User: A phenylalanine on a helix near the end of the chain marks this site. The target is a dinitrogenase iron-molybdenum cofactor biosynthesis domain-containing protein from Methanobacteriales.

Target: MKIAVATSDQVNTDHFGRAKGFAIYQWDGDELEFVEYLPTNINPEEKHQWQKGLSILGDCEVIIAAQVGMKAKYGIKKANLKLVEEEGTVEEVLERFIKHEKFMSNL

Starting nanobody: QVQLQESGGGLVQAGGSLRLSCAASGNTISNYPVGWYRQAPGKEREFVAGIYGSLTTYADSVKGRFTISRDNAKNTVYLQMNSLKPEDTAVYYCAALDFNANEVYWGQGTQVTVSS

Backbone model:
């Protein structure tokens, strides 16, 4: 499972549409491994940059972001991606997501 | 400490519907992942559906038939079960994950029996 966390500083989660990039993690059901940081090359002076972010996440299954605008939520849903809106550090939100996944998996 | 209480189980004919409720007391569960699980006689407990914020997840066997929802004002999670089959016969449990306490709270279970 590939997980994308919207983050500009690689420490804290950020807004999906304004984040400078995504920290990509691979979770195999047991271990979580950092894969890469994917910059979005957004222009902060332009509106609605969320499409650039979504376009680079083609093989991800889950998106974690601090906030997500309504149009971006719709785009994420249409792409069949799971969305978690959660503020915190990248590490904290990933830990909570992994606990949630283990809880949901019957065990 | 959180207590969970399921309700809404019973006997229903195949093709019918039931709505289960999981009411929480002792603390709010609005920020907790909440799941429904079921256990049929002689089988292991299995995941049915889960809700975490706006994220919902379903077991393949219930997709399109069951819907999980939450009413935070009532501190309650629901499972709407439609198009019920005899294979859905089980005791249904709700559970909530408290991230801060690193604990899972379980309800006592409610029996659902689907007759043909």
């Amino acid at each position: 499972m590939k997980i994308a966390v919207a983050t500009s500083d690689q420490v804290n989660t950020d807004h999906f549409g304004r984040a400078k990039g995504f920290a990509i993690y691979q979770w195999d059901g047991d271990e979580l491994e950092f894969v890469e940081y994917l910059p979005t090359n957004i222009n902060p002076e332009e509106k609605h940059q969320w499409q650039k972010g979504l376009s680079i996440l083609g093989d991800c299954e889950v998106i974690i972001a601090a906030q997500v605008g309504m149009k971006a939520k719709y785009g994420i849903k249409k792409a069949n991606l799971k969305l978690v809106e959660e503020e915190g550090t990248v590490e904290e939100v990933l830990e909570r997501f992994i606990k949630h996944e283990k809880f949901m998996s019957n065990l | 400490q959180v207590q969970l209480q399921e309700s809404g189980g019973g006997l229903v004919q195949a093709g019918g519907s039931l709505r289960l409720s999981c009411a929480a007391s002792g603390n709010t569960i609005s920020n907790y992942p909440v799941g429904w699980y079921r256990q049929a006689p002689g089988k292991e407990r299995e995941f049915v559906a889960g809700i975490y914020g706006s994220l919902t997840t379903y077991a393949d066997s219930v997709k399109g038939r069951f819907t999980i929802s939450r009413d935070n004002a009532k501190n309650t999670v629901y499972l709407q079960m439609n198009s019920l089959k005899p294979e859905d016969t089980a005791v249904y449990y709700c559970a909530a994950l408290d991230f801060n306490a690193n604990e899972v709270y379980w309800g006592q279970g409610t029996q659902v029996t689907v007759s043909s």

Expert: That is target F103, surrounded by binder P33, Y37, A95, L97 and V104. The binder's CDR2 loop reaches a neighbouring target strand, K82 to E86. Numbering is sequential along each chain, not by antibody convention. Nothing here is made or measured; all structures and outcomes are computed.

User: Categorise P33->H, D98->P and V104->T together: affinity-enhancing, reducing or neutral?

Expert: Predicted affinity-enhancing, so this mutant becomes the running best. In CDR1, H33 keeps proline's contacts with target H100 and F103, adds R96 and K99, and hydrogen-bonds to H100. In CDR3, P98 gains a backbone hydrogen bond to target K99, while T104 largely lets go of target F103. No substitution earns the credit alone.

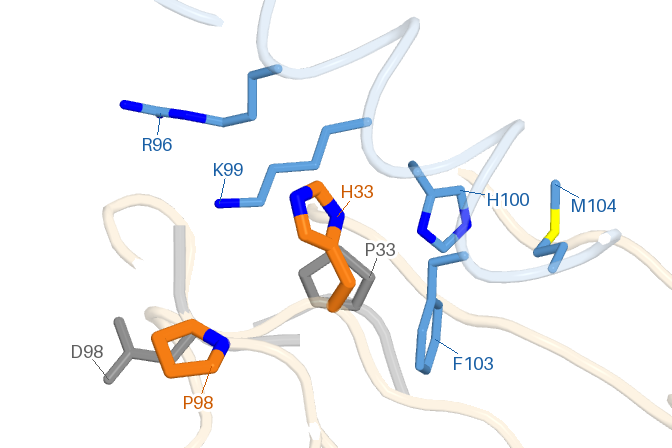
P33->H and D98->P, old side chains gray and new orange, with target R96, K99, H100 and F103 in blue. In every panel, a dashed line is a polar contact in that particular model; a bond that most other predictions lack is treated as absent in the text.

User: Would Y32->M, V34->M, F99->N and N100->D be preferred over the running best?

Expert: No, the running best is predicted to bind far better. The mutant has no reliable placement. Removing the binder's F99 ring from target R96 may contribute, since the other three positions make little contact.

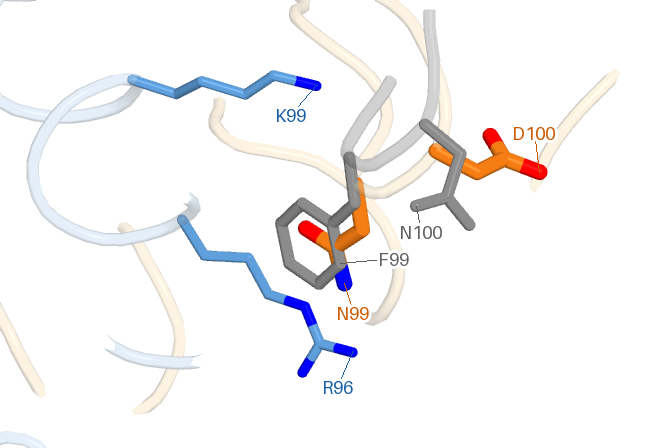
F99->N and N100->D beside target R96 and K99.

User: Is Y52->T with F99->I an improvement?

Expert: No, a large predicted step backward, with no clear binding mode. Binder Y52 lies against target V84, R96, F97 and H100 and hydrogen-bonds to E86. Threonine may be too short to span helix and strand.

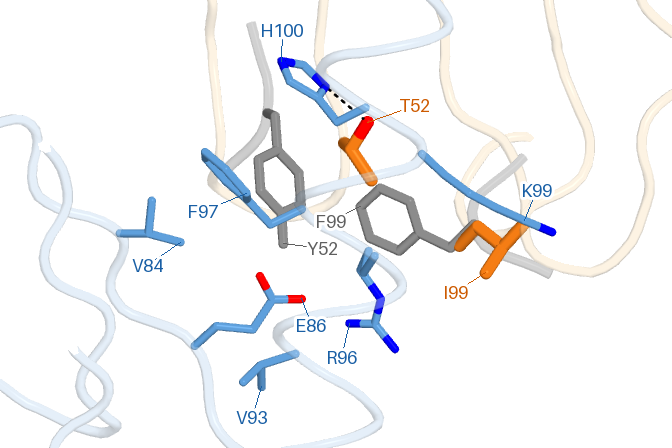
Y52->T and F99->I with target E86, R96 and H100.

User: What happens to binding with H33->F and Y52->L?

Expert: It is expected to fall sharply, and the geometry is uncertain. Neither new side chain can make the old hydrogen bonds to target H100 and E86.

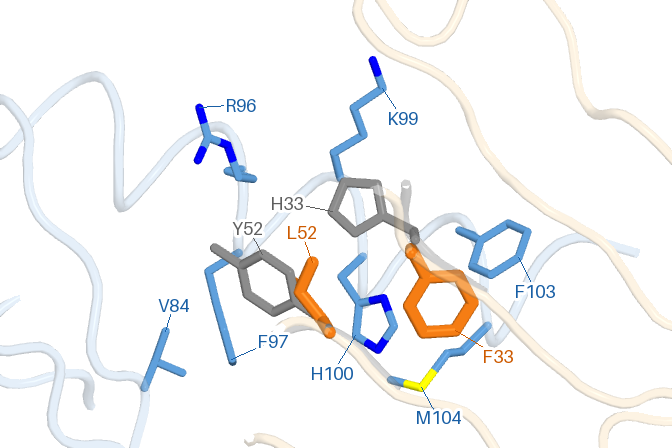
H33->F and Y52->L, laid onto the earlier pose, near target H100 and F103.

User: Suppose V34->P, Y52->R, L55->V and L97->F go in. What follows?

Expert: Predicted binding decreases greatly, with no trustworthy complex. Arginine would bring positive charge near target R96, and proline could distort the backbone beside binder H33.

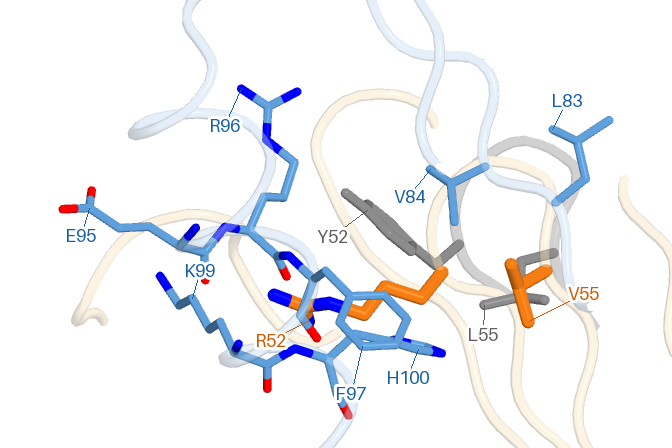
Y52->R and L55->V, overlaid on the earlier pose, near target V84, R96 and F97.

User: Claim: Y52->W, L55->E and T57->P leave binding about equal. True or false?

Expert: False; the mutant is predicted to bind far worse and finds no convincing fit. Binder L55 rests on target K82, V84 and F97. Glutamate might suit the lysine, but probably not its hydrophobic neighbours.

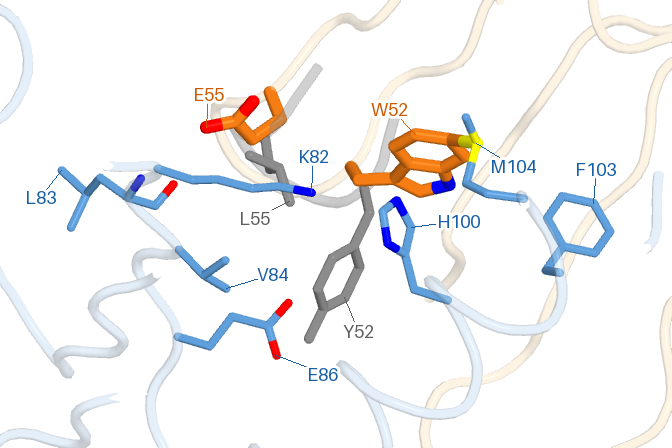
Y52->W and L55->E with target K82, V84 and H100.

User: How would you categorise I51->D with S54->K?

Expert: Strongly affinity-reducing in the prediction, with the interface unresolved. The original CDR2 residues only graze target H100 and L83, so contacts explain little. A charge replacing binder I51 may disturb the nanobody's own packing.

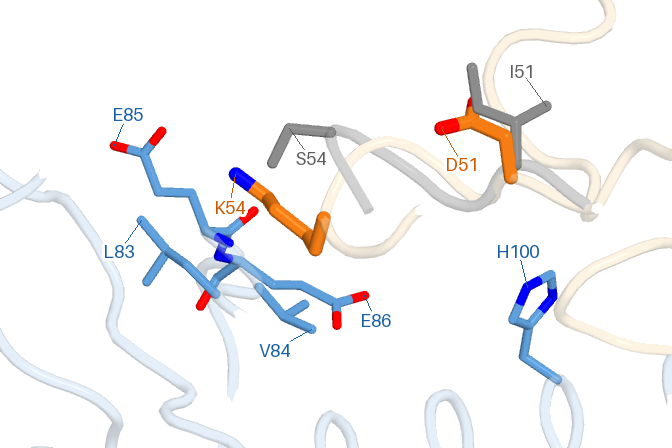
I51->D and S54->K, on the earlier pose, near target L83, E85 and H100.

User: Would V34->I, L55->A, T57->K and L97->F be preferred?

Expert: No, modelling favors the running best by far and cannot place this mutant securely. Alanine would cover less of target V84 and F97, while the binder residues meeting target M104 and F103 also change.

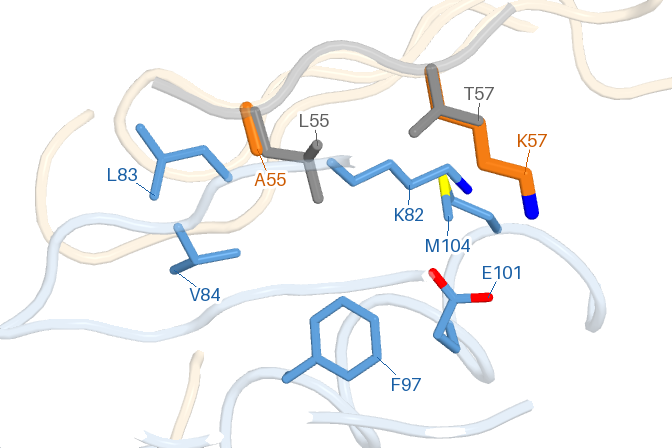
L55->A and T57->K, superposed on the earlier pose, near target V84, F97 and M104.

User: Do H33->Y, T57->L, A96->T and A101->Y improve on the running best?

Expert: No, they are a major predicted setback, leaving no dependable structure of the complex. Tyrosine may be too large for histidine's place against target H100 and F103.

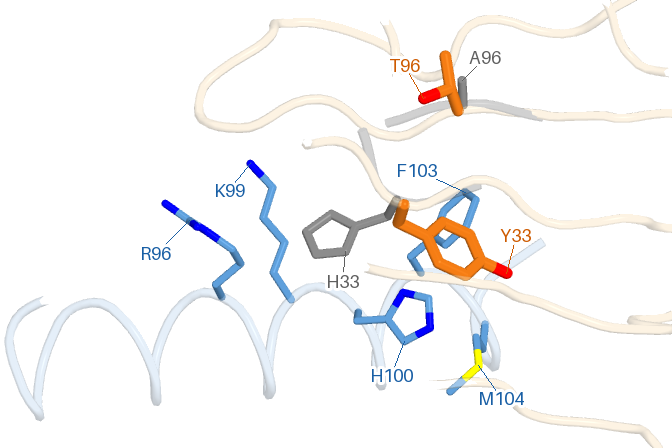
H33->Y and A96->T, on the earlier pose, beside target H100 and F103.

User: What happens with I51->V, L55->M, P98->Y and N100->P?

Expert: Computed binding drops steeply, and the docking is unclear. Binder P98, F99 and A101 hydrogen-bond to target K99 through their backbone, so moving a proline could bend CDR3 out of that arrangement.

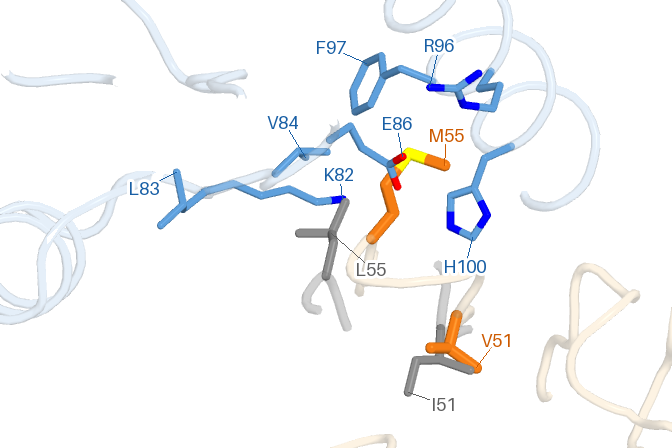
I51->V and L55->M with target V84, F97 and H100.

User: And if G53->A and L55->S are introduced?

Expert: Predicted binding increases, and both carry forward into the running best. Binder A53 meets target E86, where glycine has no steady contact. Binder S55 gives up target F97 but keeps V84 and hydrogen-bonds to K82. Binder S54 and T56 gain hydrogen bonds to target E85 and K82 respectively, although binder Y52 loses its bond to target E86. CDR2 seems to fit the strand better.

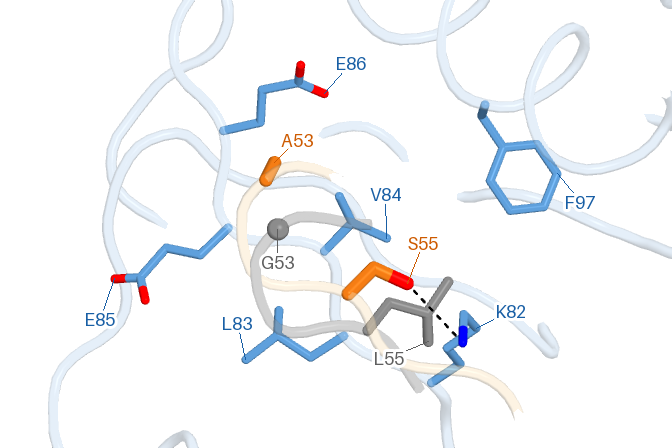
G53->A and L55->S along target K82, V84, E85 and E86.

User: True or false: S54->T, S55->Q and T57->P make little difference?

Expert: False; expected binding is far worse, with no settled orientation. All three original residues hydrogen-bond to the target strand, at E85 or K82, and altered reach or a rigid proline could break that network.

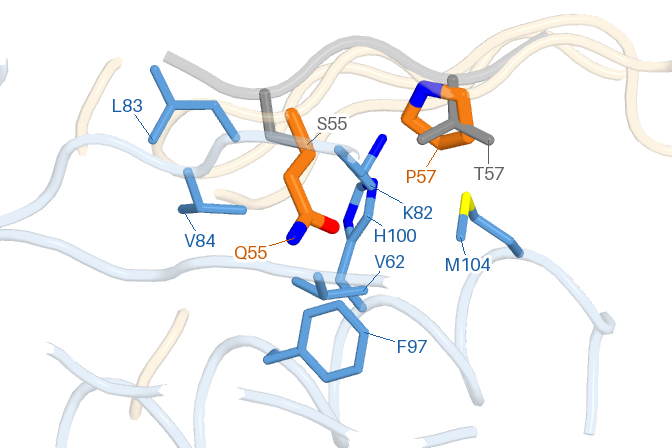
S55->Q and T57->P, laid onto the earlier pose, near target K82, V84 and M104.

User: Which category fits V34->M, Y52->H, T57->N and A101->G?

Expert: Affinity-reducing, by a wide predicted margin. Binder Y52's contacts with target R96 and H100 are at stake, as are binder T57's with target K82 and M104. Without a credible pose, the cause stays open.

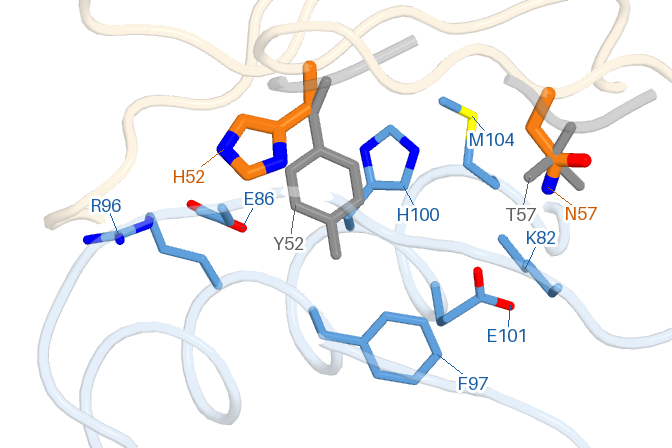
Y52->H and T57->N with target K82, R96, H100 and M104.

User: Would L97->S with F99->M be preferable?

Expert: No, the running best has far better predicted binding. Binder S97 still touches target F103 and gains a hydrogen bond to K99. Binder M99 keeps target R96 but loses the backbone bond to K99, and CDR2 sheds contacts with target K82, E85 and E86. A new polar contact apparently cannot make up for the larger hydrophobic side chains.

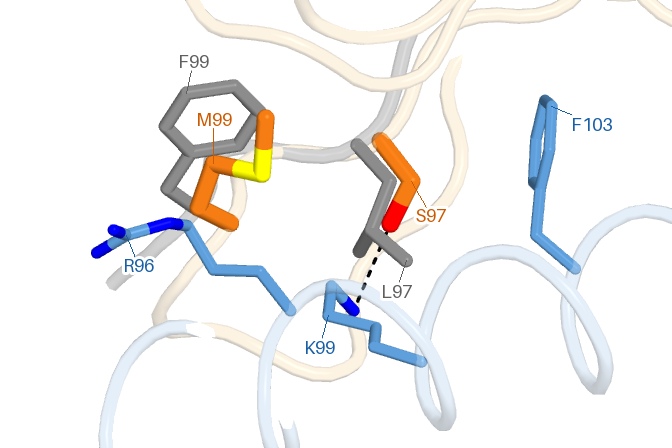
L97->S and F99->M against target R96, K99 and F103.

User: Is G35->R with I51->G an improvement?

Expert: No, it is computed to be much worse, and its position is indeterminate. The original residues merely brush target F103 and H100. Arginine may crowd the interface, while losing isoleucine may loosen CDR2.

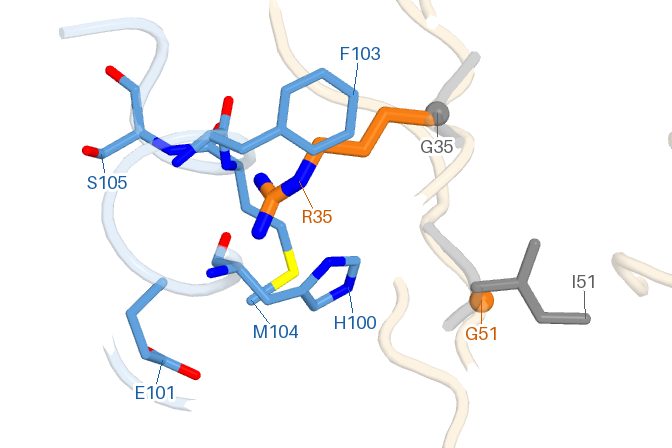
G35->R and I51->G, on the earlier pose, near target H100 and F103.

User: What happens with T28->P, Y52->L, S55->L and N100->D?

Expert: Binding is predicted to go up, making this the running best. Binder L52 keeps target R96 and H100 and adds V84, while the restored L55 regains target F97. Hydrogen bonds to target K82 go, but binder S54 gains one to the backbone of target L83. Binder P28 and D100 make little or no contact, so hydrophobic packing is a plausible, unisolated explanation. Y52->L also appears in the earlier loss with H33->F, which now casts suspicion on that phenylalanine.

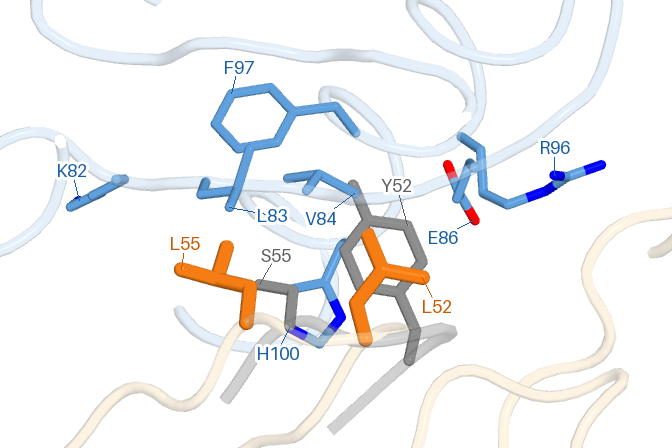
Y52->L and S55->L with target K82, V84, F97 and H100.

User: Suppose V34->M and L52->H are added. What does binding do?

Expert: It decreases greatly in the prediction. Binder H52 trades target V84 for a hydrogen bond to E86. Binder M34 lacks valine's faint contacts, and neighbouring H33 loses its hydrogen bond to target H100.

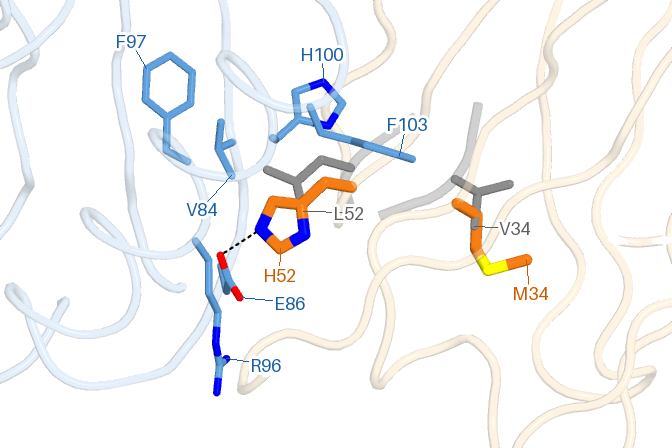
V34->M and L52->H near target V84, E86, H100 and F103.

User: Claim: L52->H with A101->G binds about as well as the running best. True or false?

Expert: True, about equally as modelled, so the running best stays. Binder H52 makes the same trade, and G101 keeps the backbone bond to target K99, though CDR2 loses some packing against target E86 and F97. This suggests that V34->M drives the previous loss, perhaps by shifting binder H33.

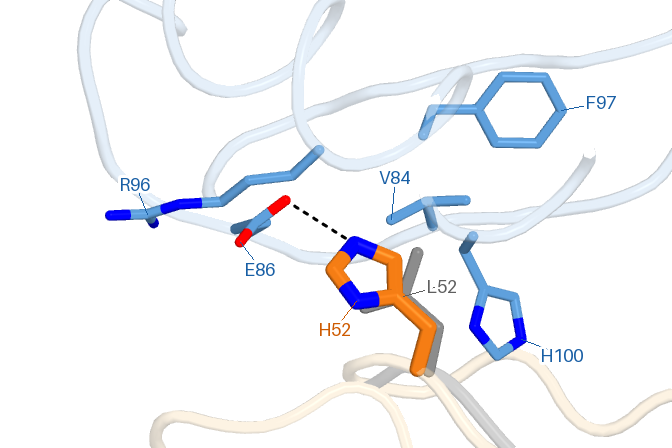
L52->H among target V84, E86, R96 and H100.

User: Which design is best overall?

Expert: The one carrying T28->P, P33->H, Y52->L, G53->A, D98->P, N100->D and V104->T. It is predicted to bind far better than the start, with moderate confidence in its interface.

Final sequence: QVQLQESGGGLVQAGGSLRLSCAASGNPISNYHVGWYRQAPGKEREFVAGILASLTTYADSVKGRFTISRDNAKNTVYLQMNSLKPEDTAVYYCAALPFDANETYWGQGTQVTVSS

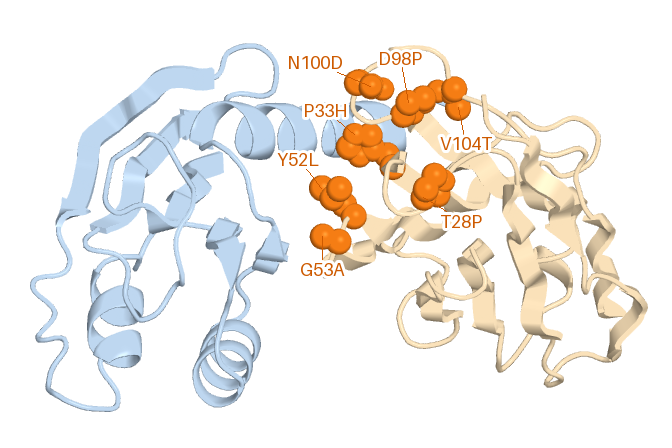
The final complex, target pale blue and binder pale orange, with side chains that differ from the start as orange spheres.

User: What does this target want from a binder?

Expert: Along the helix, the predictions favor histidine at binder position 33, packing against target F103 and hydrogen-bonding to H100. Binder Y37, A95 and L97 supply nonpolar surface around target F103, and binder F47 and T57 cover target M104. CDR3 offers its backbone to target K99 and an aromatic ring to target R96.

Along the strand, they favor small binder residues, A53 and S54, with the serine bonding to the target backbone. Leucines at binder 52 and 55 cover target V84 and its surroundings, though histidine at 52 or serine at 55 can serve in some combinations.

They disfavor mutants with larger rings at binder 33, replacements for V34, I51, T57, L97 or F99, or new charges in CDR2. Those substitutions always come with others, so each warning is an inference.